Designing a minibinder against a bacterial antibiotic biosynthesis monooxygenase

Our target was a bacterial antibiotic biosynthesis monooxygenase, or possibly a single domain of it.

Here is the target sequence: MLLIFNIFELGVKEDEKNSYVAVGKNNITKSVFNDKGTLGMYLVQEKENPNMTYMFEIYEDDKSYQEHIKSEQYKEFLRQSSTILTNHKKKIQVMPEYM

And here is the 94-residue starting binder: MVKITSEDKKYTFEFEDGIKVHVDLDKKEVKLENVEKDETLLKKATSFMFATVFLAAYKNKMKIKEAHEEVEKIFKIIFGDDNLELLDGEIKVN

Backbone model:
Amino acid sequence: MLLIFNIFELGVKEDEKNSYVAVGKNNITKSVFNDKGTLGMYLVQEKENPNMTYMFEIYEDDKSYQEHIKSEQYKEFLRQSSTILTNHKKKIQVMPEYM
Amino acid sequence: MVKITSEDKKYTFEFEDGIKVHVDLDKKEVKLENVEKDETLLKKATSFMFATVFLAAYKNKMKIKEAHEEVEKIFKIIFGDDNLELLDGEIKVN
Repeated sequence: MLLIFNIFELGVKEDEKNSYVAVGKNNITKSVFNDKGTLGMYLVQEKENPNMTYMFEIYEDDKSYQEHIKSEQYKEFLRQSSTILTNHKKKIQVMPEYM
Repeated sequence: MVKITSEDKKYTFEFEDGIKVHVDLDKKEVKLENVEKDETLLKKATSFMFATVFLAAYKNKMKIKEAHEEVEKIFKIIFGDDNLELLDGEIKVN
């Protein structure tokens, strides 16, 4: 089992939070329902600084992650978010060892 | 790399730096070992994500509403004292 866990840090412009949530929700819903190996996606925010957000992503394997980044809904997410993010992104990839 | 052990609804995640995250879903508790640092987000997020995968894998015929409710419970258990909240999410169920 070679699960991929990604954590992205995404800053959002002050007046764009509602737009970002809508764009993020579209990416989440389509990716999990349409992409076989996208096992889960979660949009998280800080309570005291709600324009600081995170995306937690779970893929079955690296091939599934590569298929996600080629998907139409992911490309749409990138296009729509390009003007609403402050561009501070951090990607973390973890492969759990399971006994 | 993270070493994961599980027994029933209890999970232990052991990270290479020696930090351990213990999650007990029945007692709704999370405990951390060897953590004196504020850098726990990665460990807690990894534990959360793996716990949701266990939920999906071991709950035959779970309805999507039930899955969302359980994911929210797991999030609150792991991140309940943290400055984080879950806005939206989706999990693949069988």

The site lay mostly on the target's strands. The binder's first helix rested on a hydrophobic surface formed by target F5, I7, Y42, Y54, F56 and I58. Its fifth strand paired with the target's backbone at M41, L43 and Q45, and its N-terminus met target P96 to Y98.

Every structure and every change in binding you will hear about came from a prediction model, with nothing measured at the bench. In each round, a script mutated the best binder so far, which I will call the working design.

1. We began with F48Y, F75M, L84K and E90Q. With these included, the binder was predicted to fall far short of the starting design. Binder F48, in the first helix, had rested against target Y42 and F56, but tyrosine found no lasting partner. In the fifth strand, K84 gave up leucine's contacts with target V44 and Y54. M75 traded target V44 for Y42 and F56, and Q90 gained a hydrogen bond to target T29. Putting polar groups onto a greasy surface probably cost more than those new contacts returned.

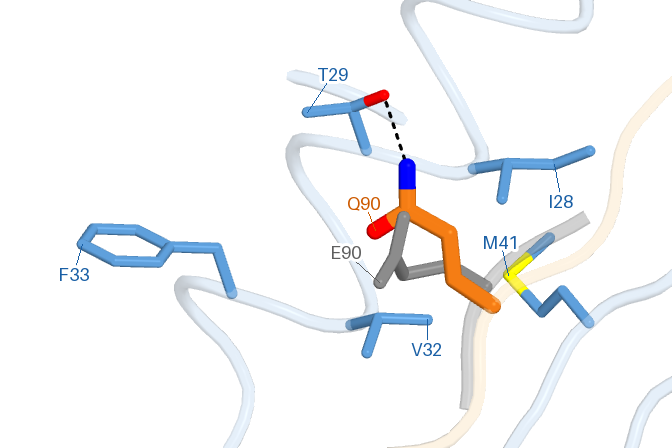
E90Q beside target I28, T29, V32, F33 and M41, with the old side chain gray, the new one orange and target residues blue. Each close-up shows one of several predicted models, with close polar atoms joined by dashes; only those that persist from model to model count as bonds in the text.

2. Next came V2R, F79Q, D88E and E90L. Compared with the working design, this binder showed a large loss of predicted affinity, and the model could not place it reliably. Binder V2 had touched target P96, F79 had covered target F56, and D88 and E90 had belonged to the strand pairing. Replacing a phenyl ring with a polar amide was one plausible cause, but I had no trustworthy new contacts to check.

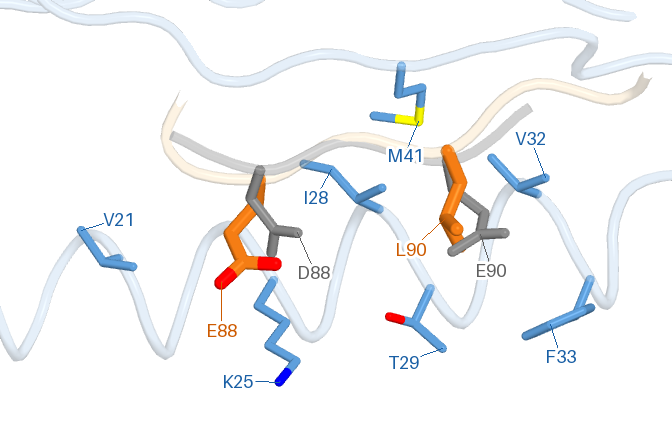
E90L and D88E near target V21, K25, I28, T29, V32, F33 and M41.

3. The V2A and E90L variant brought neither gain nor loss in predicted binding, so it was set aside. Leucine kept the backbone hydrogen bond to target M41 and the contacts with V32 and F33, adding I28 and T29. Alanine, however, lost target P96 and only grazed E97. The two effects may have cancelled, or both may have been small.

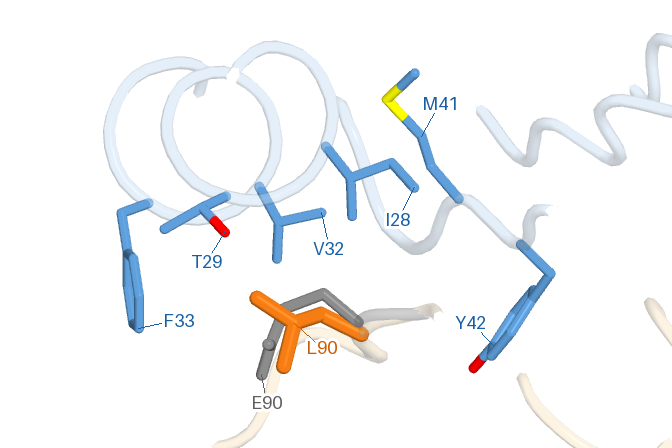
E90L among target I28, T29, V32, F33, M41 and Y42.

4. With I4H, V71I, L86W and L87Y, the binder was expected to underperform the working design. H4 left target Y98 for M99, where it made a backbone hydrogen bond. I71 and W86 met target Y42 just as their smaller predecessors had, while Y87 kept its strand pairing and also reached target V21. The added bulk bought little, and losing the hydrophobic contact at position 4 may have hurt.

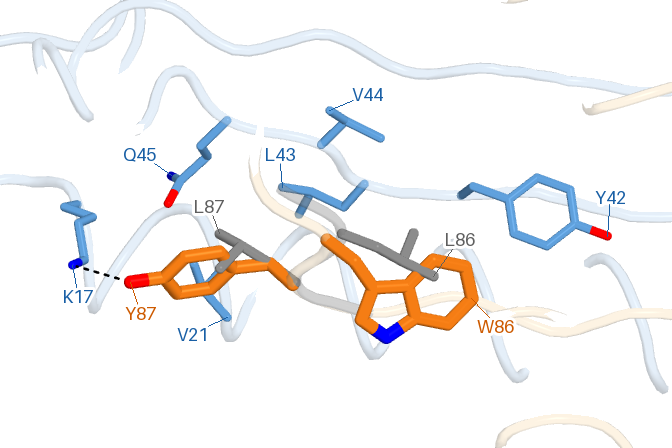
L87Y and L86W alongside target K17, V21, Y42, L43, V44 and Q45.

5. The binder carrying K3E, F54Y, F75L and K92I showed a steep drop in predicted affinity, with no dependable placement. Binder K3 had brushed target E97, F54 had leaned on target Y98, and F75 on target V44. K92 had hydrogen-bonded to the backbone of target V32 and D35, which an isoleucine side chain cannot do. That loss, or a new acid near target E97, could have contributed.

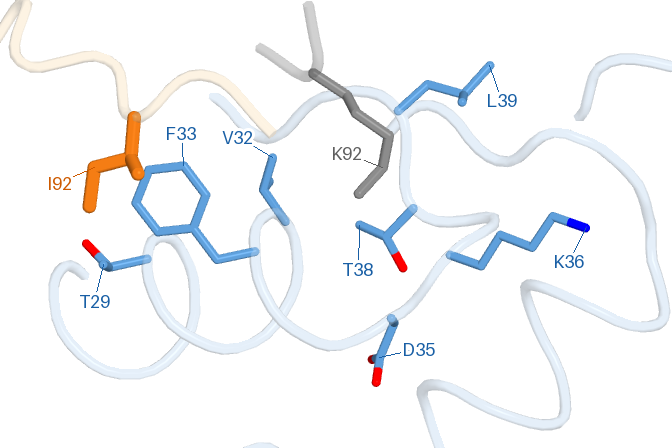
K92I, overlaid on the working design's pose, near target T29, V32, F33, D35, K36, T38 and L39.

6. The F54L, E85L, L87Y and E90R variant was predicted to bind far worse and was dropped. Again, its position on the target was uncertain. It had changed three residues of the pairing strand, including binder E85, which had hydrogen-bonded to target Q45, and it had removed the ring facing target Y98. I could not separate those effects.

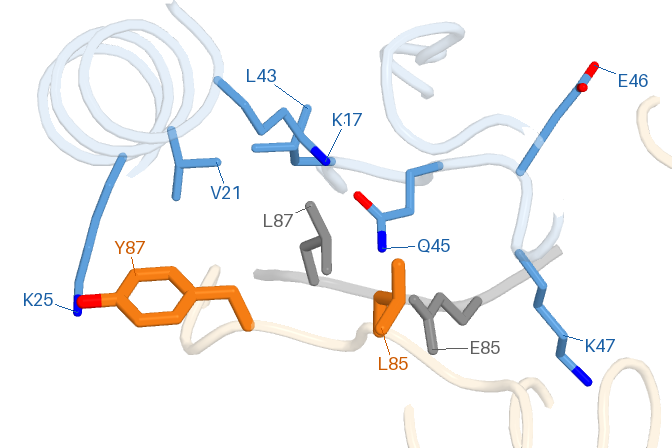
L87Y and E85L, overlaid on the working design's pose, near target K17, V21, K25, L43, Q45, E46 and K47.

7. With E36K and L41F in place, the binder was predicted to outbind the working design, and both mutations were carried forward. Loop position 36 stayed clear of the target before and after. In the first helix, L41 had reached only target Y54, whereas phenylalanine spanned I7, Y54 and F56. A broad ring suits such an aromatic patch, making it the likelier contributor, although the charge reversal was never tested separately.

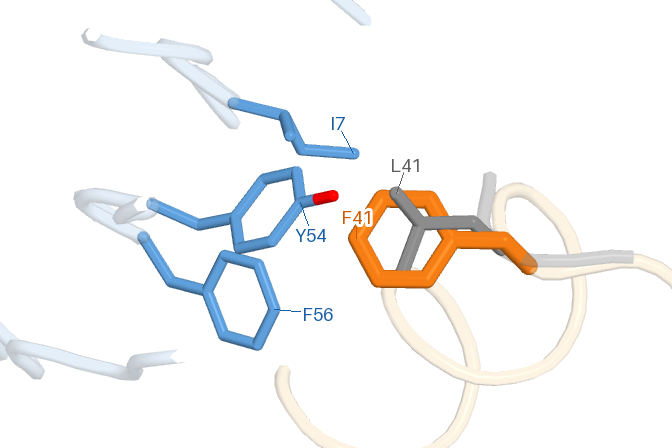
L41F with target I7, Y54 and F56.

8. Then we had A45F, M49Y, L84I and K92L. Against the new working design, this binder suffered a large loss of predicted affinity and could not be docked with confidence. Binder A45 had sat against target I7 and F56, and M49 had threaded among target F5, I7, F56 and I58, so rigid rings there may have lacked room. The variant also reshaped the side chain facing target V44 and Y54, and removed the amine of K92.

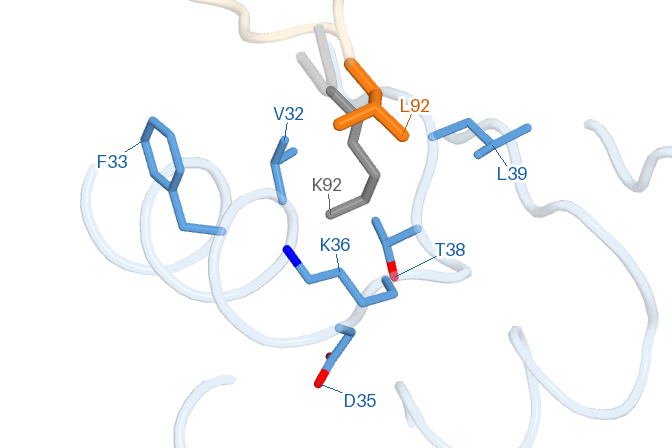
K92L near target V32, F33, D35, K36, T38 and L39.

9. The M1S, F41L, T46I and F54Y variant came out about even in predicted binding and was not kept. S1 lost target M99, and L41 let go of the patch that phenylalanine had covered. Meanwhile I46 added target V94 to its contact with F5, Y54 stayed on target Y98, and binder V2 and I4 formed backbone hydrogen bonds with target E97. Those gains perhaps made up for the missing ring.

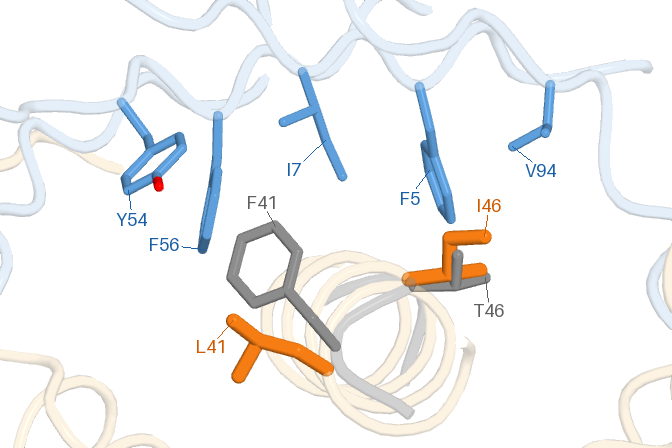
T46I and F41L with target F5, I7, Y54, F56 and V94.

10. With T40S, F50Y, I64T and I91L together, the binder was expected to beat the working design, and it took over that role. Y50 kept phenylalanine's contacts with target F5 and P96, lost close contact with Y98, and gained a hydrogen bond to the backbone of E97. Position 40 remained away from the target, T64 eased off target F33, and position 91 stayed peripheral. The new hydrogen bond was an appealing explanation, though no variant isolated it.

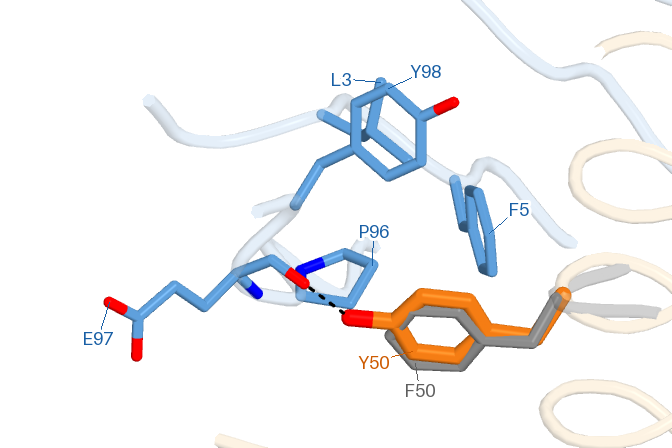
F50Y with target L3, F5, P96, E97 and Y98.

11. The binder carrying T52I and E90L showed a loss of predicted affinity. In the first helix, T52 had hydrogen-bonded to target Y42; isoleucine kept the contact and reached target I58, but could not make that bond. Binder Y50 also lost its bond to target E97. L90 merely matched glutamate's contacts, and since it had appeared in the neutral variant of round 3, my suspicion fell on the missing threonine hydroxyl.

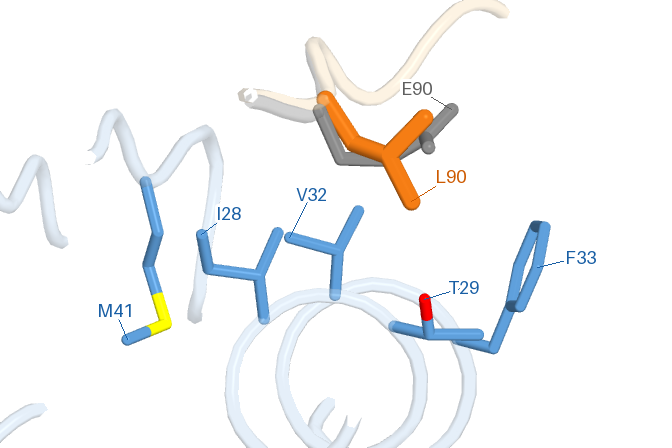
E90L beside target I28, T29, V32, F33 and M41.

12. The F41D and F54Y variant was rejected, with far weaker predicted binding. Aspartate abandoned target I7, Y54 and F56, and binder F48 came away from target Y42 and F56. The tyrosine at binder position 54 moved from target Y98 to L3. A short, charged side chain looked a poor match for the patch beneath position 41.

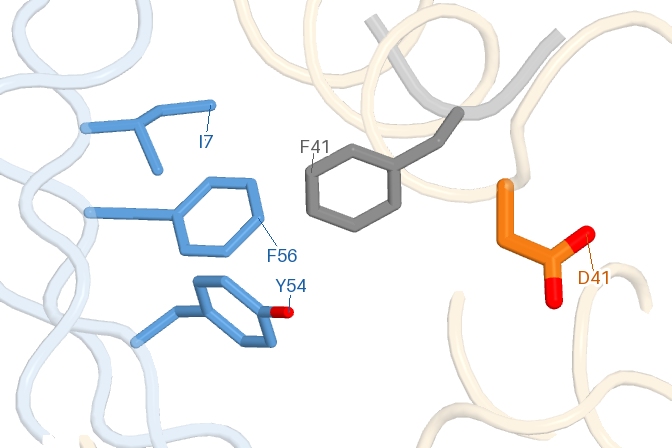
F41D near target I7, Y54 and F56.

13. With F41Y and D88N, the binder was predicted to trail the working design. Y41 held target I7 and Y54 but lost F56. In the pairing strand, N88 hydrogen-bonded to the backbone of target M41 and L43, but gave up aspartate's salt bridge with target K25. Either the extra hydroxyl or the missing charge could have been responsible.

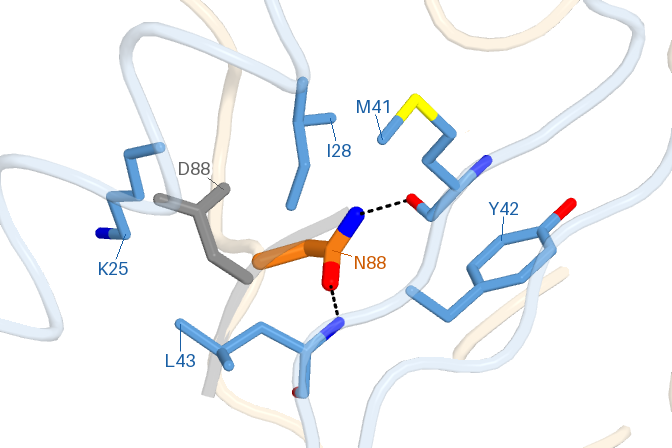
D88N with target K25, I28, M41, Y42 and L43.

14. Compared with the working design, the binder carrying F41D alone showed a large fall in predicted affinity. Contact with target I7, Y54 and F56 vanished again, as did the bond from binder Y50 to target E97. So this mutation was enough to account for round 12. Since leucine had been tolerated here, the penalty probably came from bringing a charge to a hydrophobic surface as well as from losing the ring.

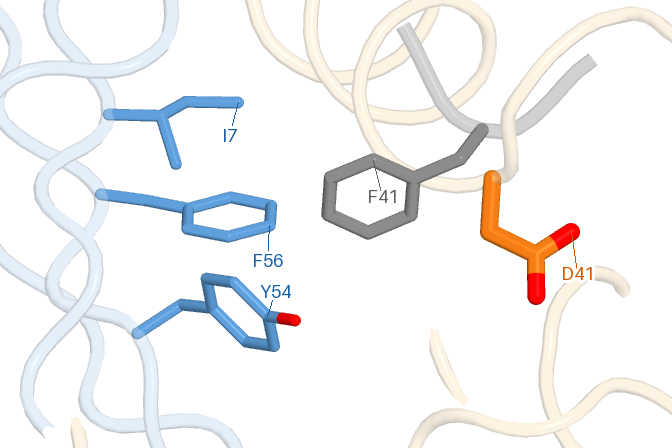
F41D on its own, near target I7, Y54 and F56.

15. The E85L and L87F variant was predicted to bind much worse and was discarded. The pose shifted: binder L85 took over the backbone pairing with target L43 that had belonged to position 87, and F87 moved to target Y42. Binder T52 lost its hydrogen bond to that tyrosine. It looked as though the strand had slipped out of register, perhaps because glutamate no longer tied it to target Q45.

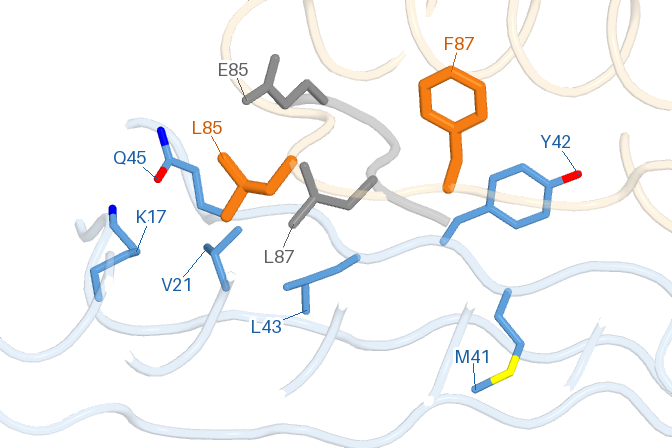
E85L and L87F, with the old binder overlaid on the new pose, near target K17, V21, M41, Y42, L43 and Q45.

16. With I19S, the binder was predicted to outperform the working design, and the mutation was kept. Neither isoleucine nor serine at this position in the third strand made a stable contact with the target, and elsewhere binder V53 loosened from target Y98. The contacts did not explain this gain.

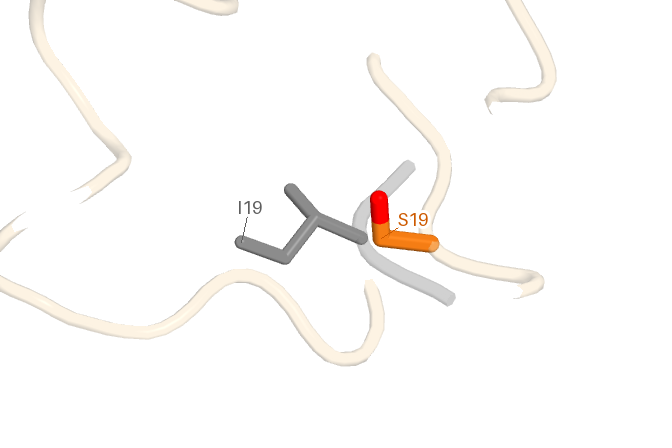
I19S, with no target residue near enough to draw.

That variant was the best overall, with far better predicted binding than the start and a confidently modelled interface. It carried I19S, E36K, T40S, L41F, F50Y, I64T and I91L.

Here is its sequence: MVKITSEDKKYTFEFEDGSKVHVDLDKKEVKLENVKKDESFLKKATSFMYATVFLAAYKNKMKTKEAHEEVEKIFKIIFGDDNLELLDGELKVN

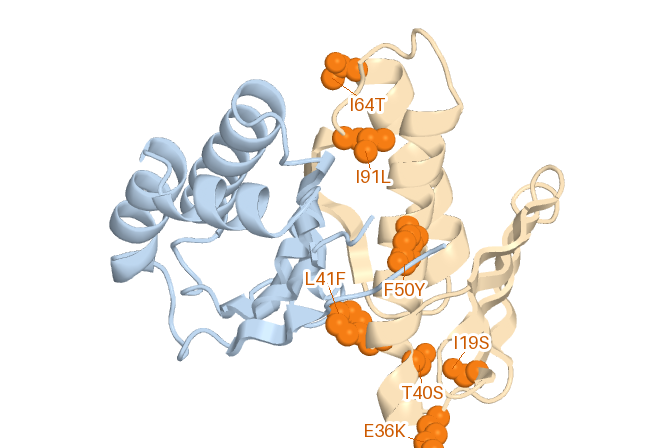
The final complex, with the target pale blue, the binder pale orange and side chains that differ from the start as orange spheres.

So what did this target want? The predictions favored a hydrophobic helix on its strands, with binder F41 over target I7, Y54 and F56, supported by a small A45, a flexible M49 and the ring of F48. They favored hydroxyls that had partners: binder T52 at target Y42, and Y50 at the backbone of target E97. They also favored a strand held in register, with binder L84 and L87 supplying hydrophobic contact, E85 bonding to target Q45, D88 facing target K25, and K92 reaching the backbone of target V32 and D35.

The clearest thing to avoid was an acid at binder position 41. More tentatively, because those mutations came in groups, the predictions argued against polar replacements at binder 48, 79 and 84, rings at 45 and 49, and hydrophobic replacements for T52, E85 and K92.